The surface covered by the binder combines helix, β-strand and a connecting loop on a winged helix-turn-helix transcriptional regulator from Nitrosopumilus sp. The binder is a nanobody, numbered sequentially along its chain. All structures and binding effects described here are computed, not measured.

Target sequence: MALVCYHGEIPHKINQERANSILKTVLDLNRRKIIFCIKNEPKTISQISEETGLSISSVYRKIRKLDEKKLLFLSGNINLHKKREFRYKSKIRKVVVVFDKNSIDVKIYSN

Starting nanobody: EVQLVESGGGVVQPGGSLRLSCVASRIGSDSFLMAWYRQTPGNQRDWLATISFSGATLYADSVKGRFTVSRDNAKNTVYLQMNSLRPEDTALYYCRDEVFKYWGQGTLVTVSS

The two are predicted to dock like this:
Amino acid sequence: MALVCYHGEIPHKINQERANSILKTVLDLNRRKIIFCIKNEPKTISQISEETGLSISSVYRKIRKLDEKKLLFLSGNINLHKKREFRYKSKIRKVVVVFDKNSIDVKIYSN
Amino acid sequence: EVQLVESGGGVVQPGGSLRLSCVASRIGSDSFLMAWYRQTPGNQRDWLATISFSGATLYADSVKGRFTVSRDNAKNTVYLQMNSLRPEDTALYYCRDEVFKYWGQGTLVTVSS
């Protein structure tokens, strides 16, 4: 089984437990909705809720889980009301799974 | 209900160091996103640093390179290591739970000769 994470074009081996955690995450429908929502740019919890149709509390729980799995970039800026706003971006850009012959190959591409 | 208790403040000379602690009295994932702020008399509280449960961090430009936020999730504690302290760092320092918007009581840091 080949388990590889790519940072740009540079591959790094990852262990089976890490690869399985990422696969379970992207196979979960609601977590995948969030990952797609924040794949290309960082967004606030409110933006994610609006775009995914998930409740604020549901988005919070899923973002917390993604953070626990170390799958998020965190950033922040000041909004129009001069309050600190925090934004989340997915570390996962692409996952490729090849189930072929007597093996499974997993390639994970990071942002 | 979450209670946040800061400690570690005191009097230190310029160039010195202090480590502040913030202990959450309630157990759970409620300390997902924790932050440090400081306040001088007559001014609003200024954001300094934020740390997520997994240890992702953000810093205000004014403290980058001098202050380090960290956490020990087993102890429900968030730390602020302050190095190369200056008189203008004199303030009341607060921790905050950024998810539920709870503040601690503050701990005073005085930097003077």
């Amino acid at each position: 089984m080949a388990l590889v994470c790519y940072h740009g074009e540079i591959p790094h081996k990852i262990n089976q437990e890490r690869a399985n955690s990422i696969l379970k995450t992207v196979l979960d429908l609601n977590r995948r909705k969030i990952i797609f929502c924040i794949k290309n740019e960082p967004k606030t919890i409110s933006q994610i809720s609006e775009e995914t149709g998930l409740s604020i509390s549901s988005v919070y729980r899923k973002i917390r889980k993604l953070d626990e799995k170390k799958l998020l970039f965190l950033s922040g800026n000041i909004n129009l009301h001069k309050k600190r706003e925090f934004r989340y971006k997915s570390k996962i850009r692409k996952v490729v799974v090849v189930f072929d012959k007597n093996s499974i190959d997993v390639k994970i591409y990071s942002n | 209900e979450v209670q946040l208790v800061e400690s570690g403040g005191g009097v230190v000379q310029p160039g010195g160091s202090l480590r502040l602690s913030c202990v959450a009295s309630r157990i759970g994932s409620d300390s997902f996103l924790m932050a440090w702020y400081r306040q001088t008399p007559g001014n609003q509280r200024d954001w300094l640093a934020t740390i997520s449960f997994s240890g992702a961090t953000l810093y205000a430009d004014s403290v980058k390179g001098r202050f380090t936020v960290s956490r020990d999730n087993a102890k429900n504690t968030v730390y602020l290591q302050m190095n190369s302290l200056r008189p203008e760092d004199t303030a009341l320092y607060y921790c905050r739970d950024e998810v539920f918007k709870y503040w601690g009581q503050g701990t005073l840091v005085t930097v003077s000769s």

The target's helices present Tyr60, Ile63, Arg64, Asp67 and Glu68, while its strands present Leu74, Ser75, Arg84, Phe86 and Tyr88. Swapped residues always belong to the binder, and the partners they touch belong to the target. Each mutant is built on and compared with the baseline, the best design so far.

The first mutant combines F53N and L58Y in CDR2. Phe53 packs against Glu68 and hydrogen-bonds to Asp67 through its backbone, while Leu58 lies on Leu74, Ser75 and Phe86. Predicted binding trails the baseline by a wide margin. No reliable pose emerges, so any explanation is tentative: asparagine offers less packing surface, and tyrosine may crowd the strands.

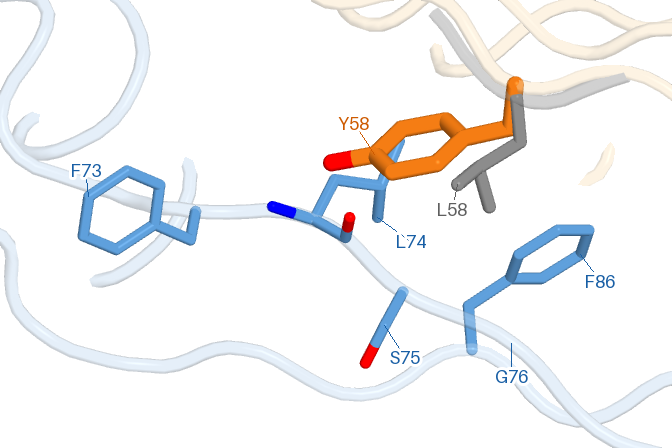
L58Y, overlaid on the earlier pose near target Leu74, Ser75 and Phe86, with the old side chain gray, the new one orange and target residues blue. Here and below, any dashes link polar atoms that lie close in one sampled model; the discussion ignores those that don't recur across predictions.

T50Y and A56I enlarge two small CDR2 residues, Thr50 against Phe86 and Ala56 against Leu74. Modelled engagement of the target wanes sharply. The binder cannot be placed with confidence, perhaps because the tyrosine ring or the branched isoleucine lacks room.

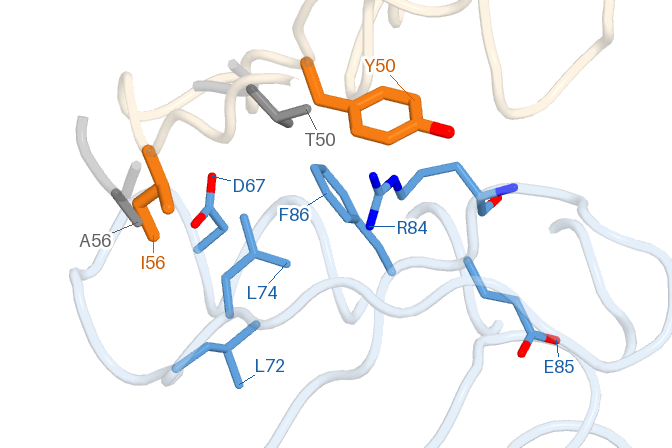
T50Y and A56I near target Leu74 and Phe86.

Pairing T50Y with F53N alters the contacts with Phe86 and with Asp67 and Glu68, respectively. This mutant is predicted to bind far less avidly than the baseline, with no dependable pose. Both swaps have appeared before, but never alone, so their effects cannot be separated.

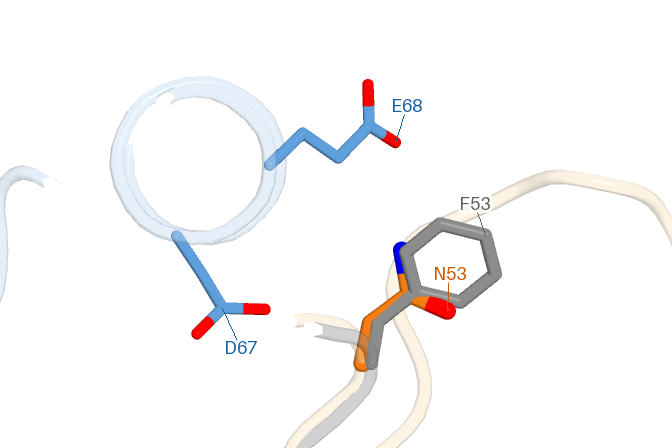
F53N, overlaid on the earlier pose beside target Asp67 and Glu68.

L33P replaces a CDR1 leucine resting on Leu74 and Phe86, and S52T adds a methyl group to a CDR2 serine that hydrogen-bonds to Asp67. Computed binding goes down steeply, and the complex is uncertain. Proline could distort CDR1, or the methyl could misalign the hydroxyl.

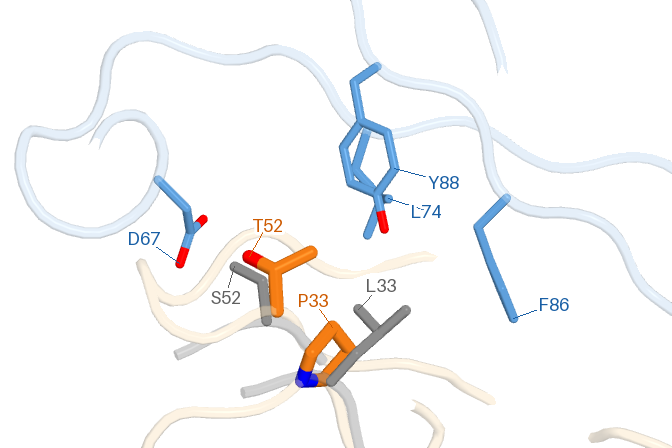
L33P and S52T, overlaid on the earlier pose near target Asp67, Leu74 and Phe86.

Next come T50I and S54T. Thr50 touches Phe86, while Ser54 hydrogen-bonds to the side chain and backbone of Asp67 and packs against Lys70. Together the swaps produce a large predicted loss in binding and leave no credible pose. Even these modest enlargements may be too much for closely fitted positions.

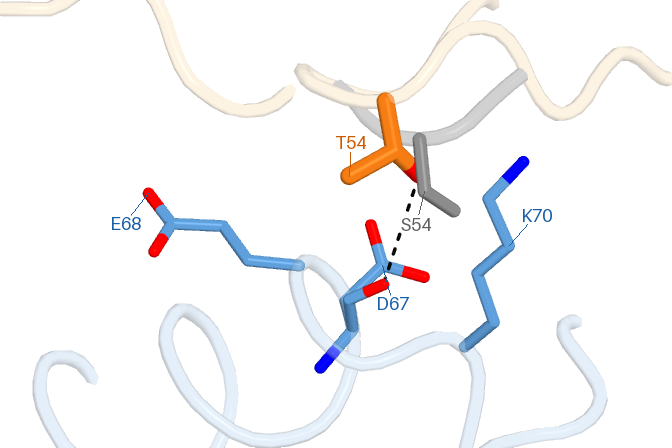
S54T beside target Asp67, Glu68 and Lys70.

A56I returns with E98D, changing the alanine on Leu74 and a CDR3 glutamate on Phe86. Computed binding falls far short of the baseline, without a convincing arrangement of the chains. Isoleucine may fit poorly, or the shorter aspartate may bring its charge too near the target's aromatic ring.

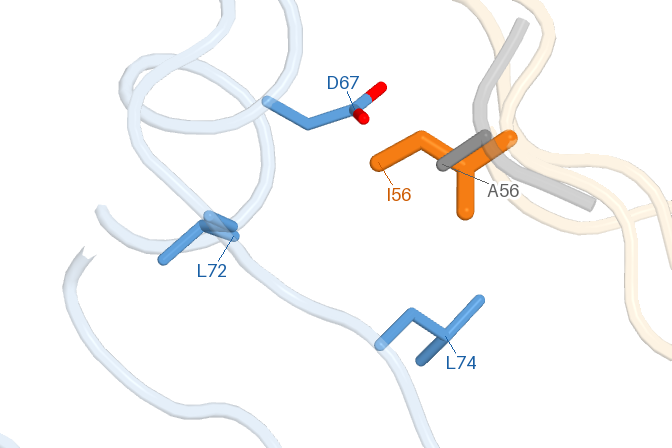
A56I near target Asp67, Leu72 and Leu74.

F32L and A56L introduce two leucines. Phe32 in CDR1 packs against Ile63, Arg64, Asp67 and Tyr88, and Ala56 touches Leu74. Predicted engagement intensifies, and this mutant becomes the baseline. Leu32 packs on Tyr60, Ile63 and Arg64 and forms a backbone hydrogen bond to Tyr60, while Leu56 keeps the Leu74 contact. Elsewhere, the binder's Asp30 and Phe53 gain packing on Arg64, and its Trp47 reaches Phe86. The smaller residue 32 may let CDR1 settle against the helix, and Leu56 may cover Leu74 better, but neither swap is tested alone.

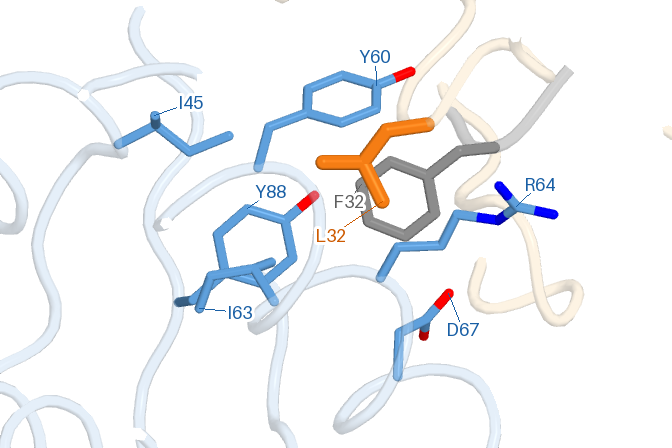
F32L among target Tyr60, Ile63, Arg64, Asp67 and Tyr88.

On this baseline, D30F and L33F put aromatic rings into CDR1. Asp30 has a salt bridge to Arg64 and a backbone hydrogen bond to Tyr60, and Leu33 sits on Leu74 and Phe86. The mutant is expected to bind much less avidly, and its placement is unresolved. Phenylalanine cannot supply the salt bridge, and a ring at 33 may overfill the space.

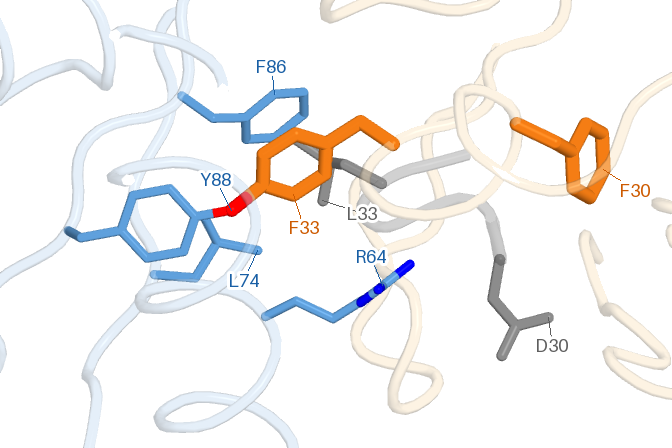
D30F and L33F near target Arg64, Leu74 and Phe86.

L32I shifts the branch point of the leucine on Tyr60, Ile63 and Arg64, while L58H puts a polar ring in place of the leucine on Leu74, Ser75 and Phe86. Modelled binding drops heavily, with no trustworthy pose. Side-chain shape may matter at 32, or histidine may suit the hydrophobic patch poorly.

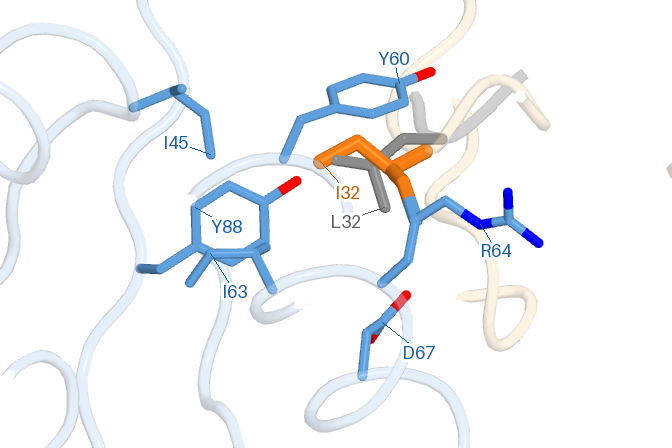
L32I among target Tyr60, Ile63 and Arg64.

F53L and L56Y change the phenylalanine on Arg64 and Glu68 and the leucine on Leu74. Introduced into the baseline, they produce a predicted loss in binding. Leu53 keeps both packing partners and the backbone bond to Asp67, and Tyr56 touches the target's Phe73 as well as Leu74. These contacts do not explain the decline.

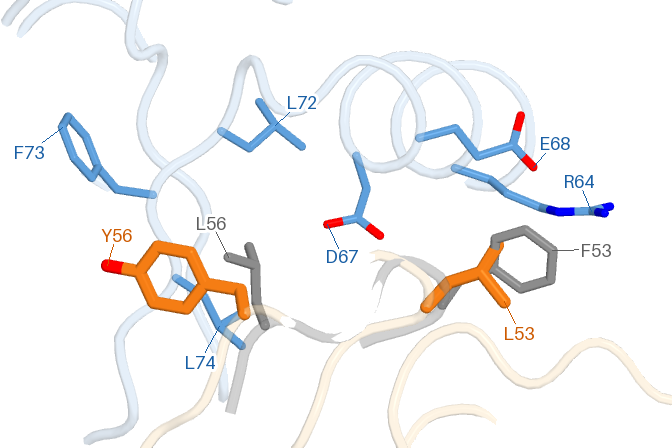
F53L and L56Y near target Arg64, Glu68, Phe73 and Leu74.

In CDR3, E98I removes a charge from the residue on Phe86, and V99D gives one to the residue on Ile45 and Tyr60. Predicted binding surpasses the baseline, and both swaps are carried forward. Ile98 still packs on Phe86, Asp99 keeps Tyr60 but loses Ile45, and the binder's Leu32 now touches Asp67. A hydrocarbon side chain plausibly suits Phe86 better than a carboxylate does, although the gain belongs to the pair.

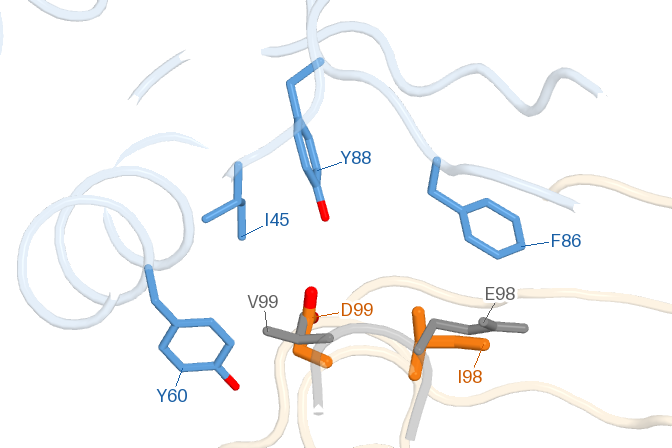
E98I and V99D near target Ile45, Tyr60 and Phe86.

L33I reshapes the leucine on Leu74 and Phe86, and S54P replaces the serine bonded to Asp67. Computed engagement wanes greatly, and no pose is well supported. Proline has neither a hydroxyl nor a backbone NH to offer Asp67, though isoleucine at 33 may also contribute.

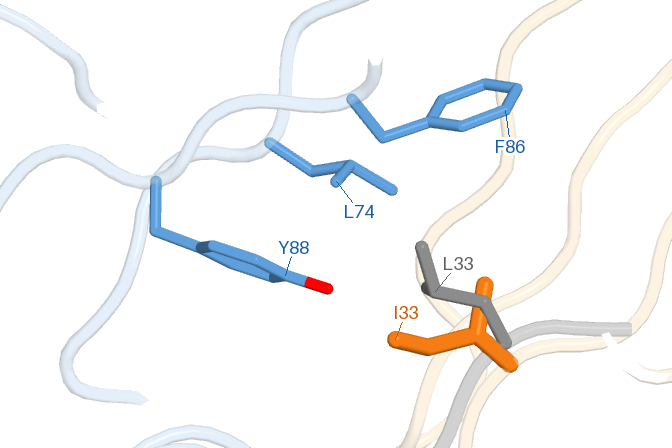
L33I, overlaid on the earlier pose near target Leu74, Phe86 and Tyr88.

F53R places a positive charge where Phe53 packs on Glu68, and D99E lengthens the aspartate on Tyr60. This mutant is predicted to bind about as well as the baseline, which stays in place. Arg53 forms a salt bridge with Glu68, packs on Arg64 and keeps the backbone bond to Asp67. Glu99 touches Ile45 and Tyr60 and hydrogen-bonds to Tyr88. The new polar contacts may only repay the cost of shedding water and ordering long side chains.

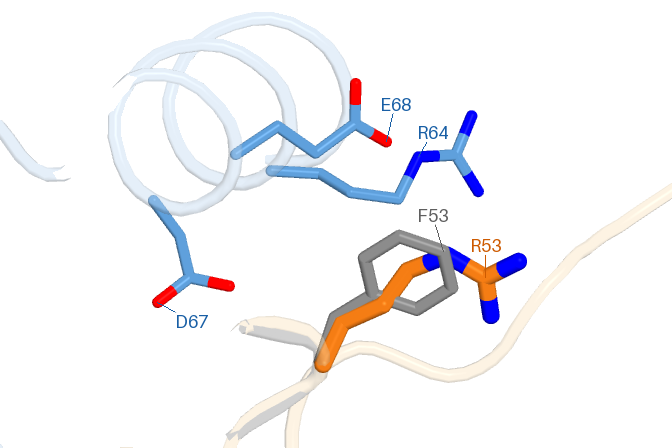
F53R beside target Arg64, Asp67 and Glu68.

S52L and S54G replace both serines that hydrogen-bond to Asp67. Predicted binding goes down markedly, and the binder finds no clear position. Losing both hydroxyls probably leaves the target's carboxylate short of partners, and leucine may also crowd it.

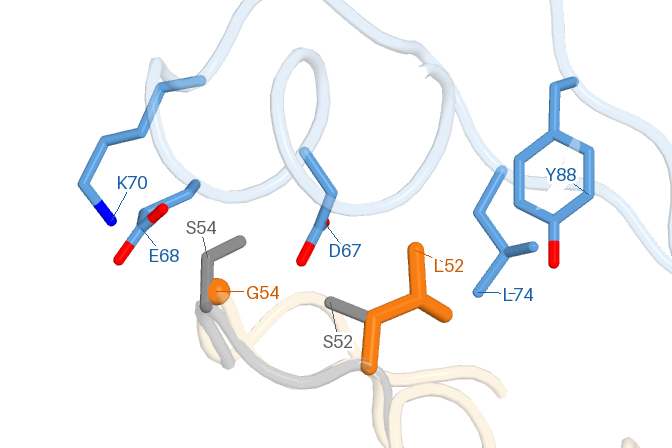
S52L and S54G, overlaid on the earlier pose near target Asp67 and Lys70.

S31K changes a CDR1 serine that only grazes Tyr60, while F53P replaces the phenylalanine contacting Asp67 and Glu68. The pair produces a severe loss in modelled binding, with the pose left in doubt. Proline cannot donate the backbone hydrogen bond that Phe, Leu and Arg all make at 53, which is a plausible cause, although the lysine cannot be excluded.

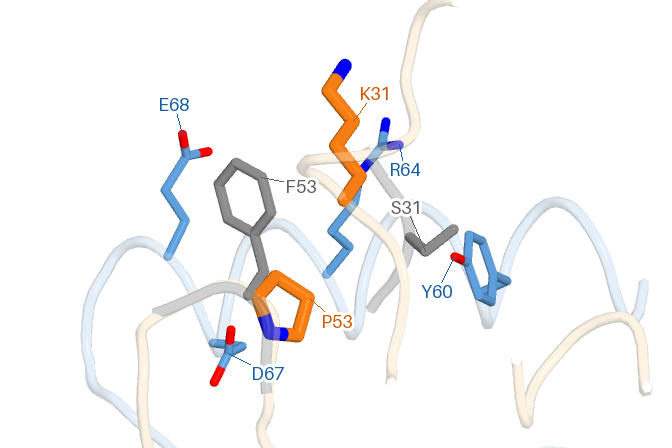
S31K and F53P, overlaid on the earlier pose near target Tyr60, Asp67 and Glu68.

L33F and T50A enlarge one neighbor of Phe86 and shrink another, with Leu33 also touching Leu74. Computed binding lags far behind the baseline, and no firm pose appears. Any room freed by alanine may be in the wrong place for the ring, or Thr50 may be needed for packing.

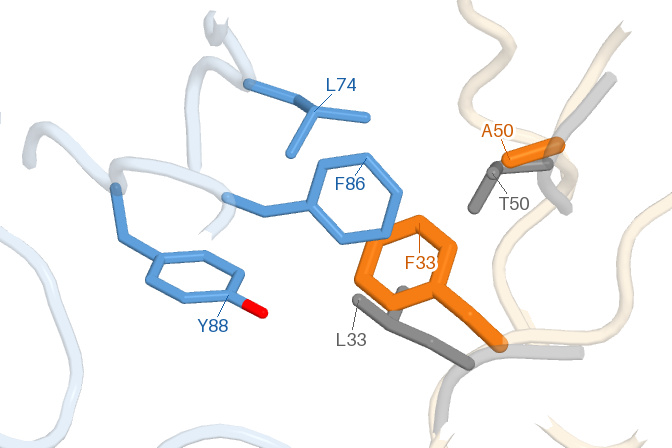
L33F and T50A near target Leu74, Phe86 and Tyr88.

The best design overall carries F32L, A56L, E98I and V99D. It has a confidently modelled interface and is predicted to bind far better than the starting nanobody.

Final nanobody: EVQLVESGGGVVQPGGSLRLSCVASRIGSDSLLMAWYRQTPGNQRDWLATISFSGLTLYADSVKGRFTVSRDNAKNTVYLQMNSLRPEDTALYYCRDIDFKYWGQGTLVTVSS

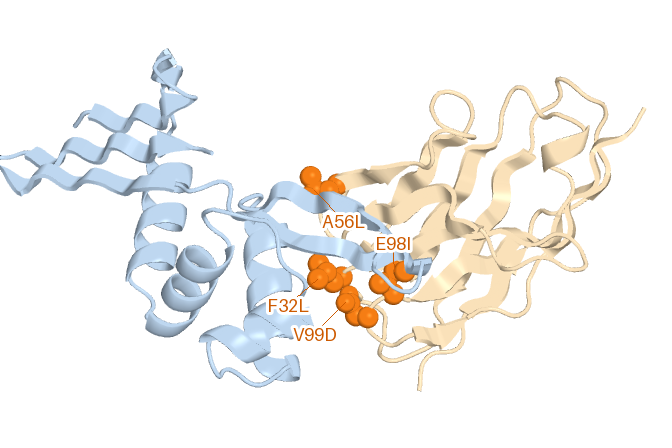
The final complex, with the target pale blue, the binder pale orange and the side chains that differ from the start as orange spheres.

The predictions favor a binder that meets the target's Asp67 with small hydrogen-bond donors: serines at 52 and 54 and a free backbone NH at 53. The side chain at 53 has some latitude, with phenylalanine or arginine facing Glu68. Along the same helix, the favored design uses Asp30 to pair with Arg64 and Leu32 to pack on Tyr60 and Arg64. The binder's Asp99 and Phe100 also touch Tyr60, and glutamate appears acceptable at 99.

On the strands, the predictions favor close, largely nonpolar cover of the target's Leu74 and Phe86, supplied by leucines at 33, 56 and 58 together with Trp47, Thr50 and Ile98. They disfavor mutants with proline at these CDR contacts, new rings against the strands, substitutes for the two serines, or isoleucine at 32, 33 or 56. Because every swap is tested with a partner, these cautions apply most firmly to the combinations tried.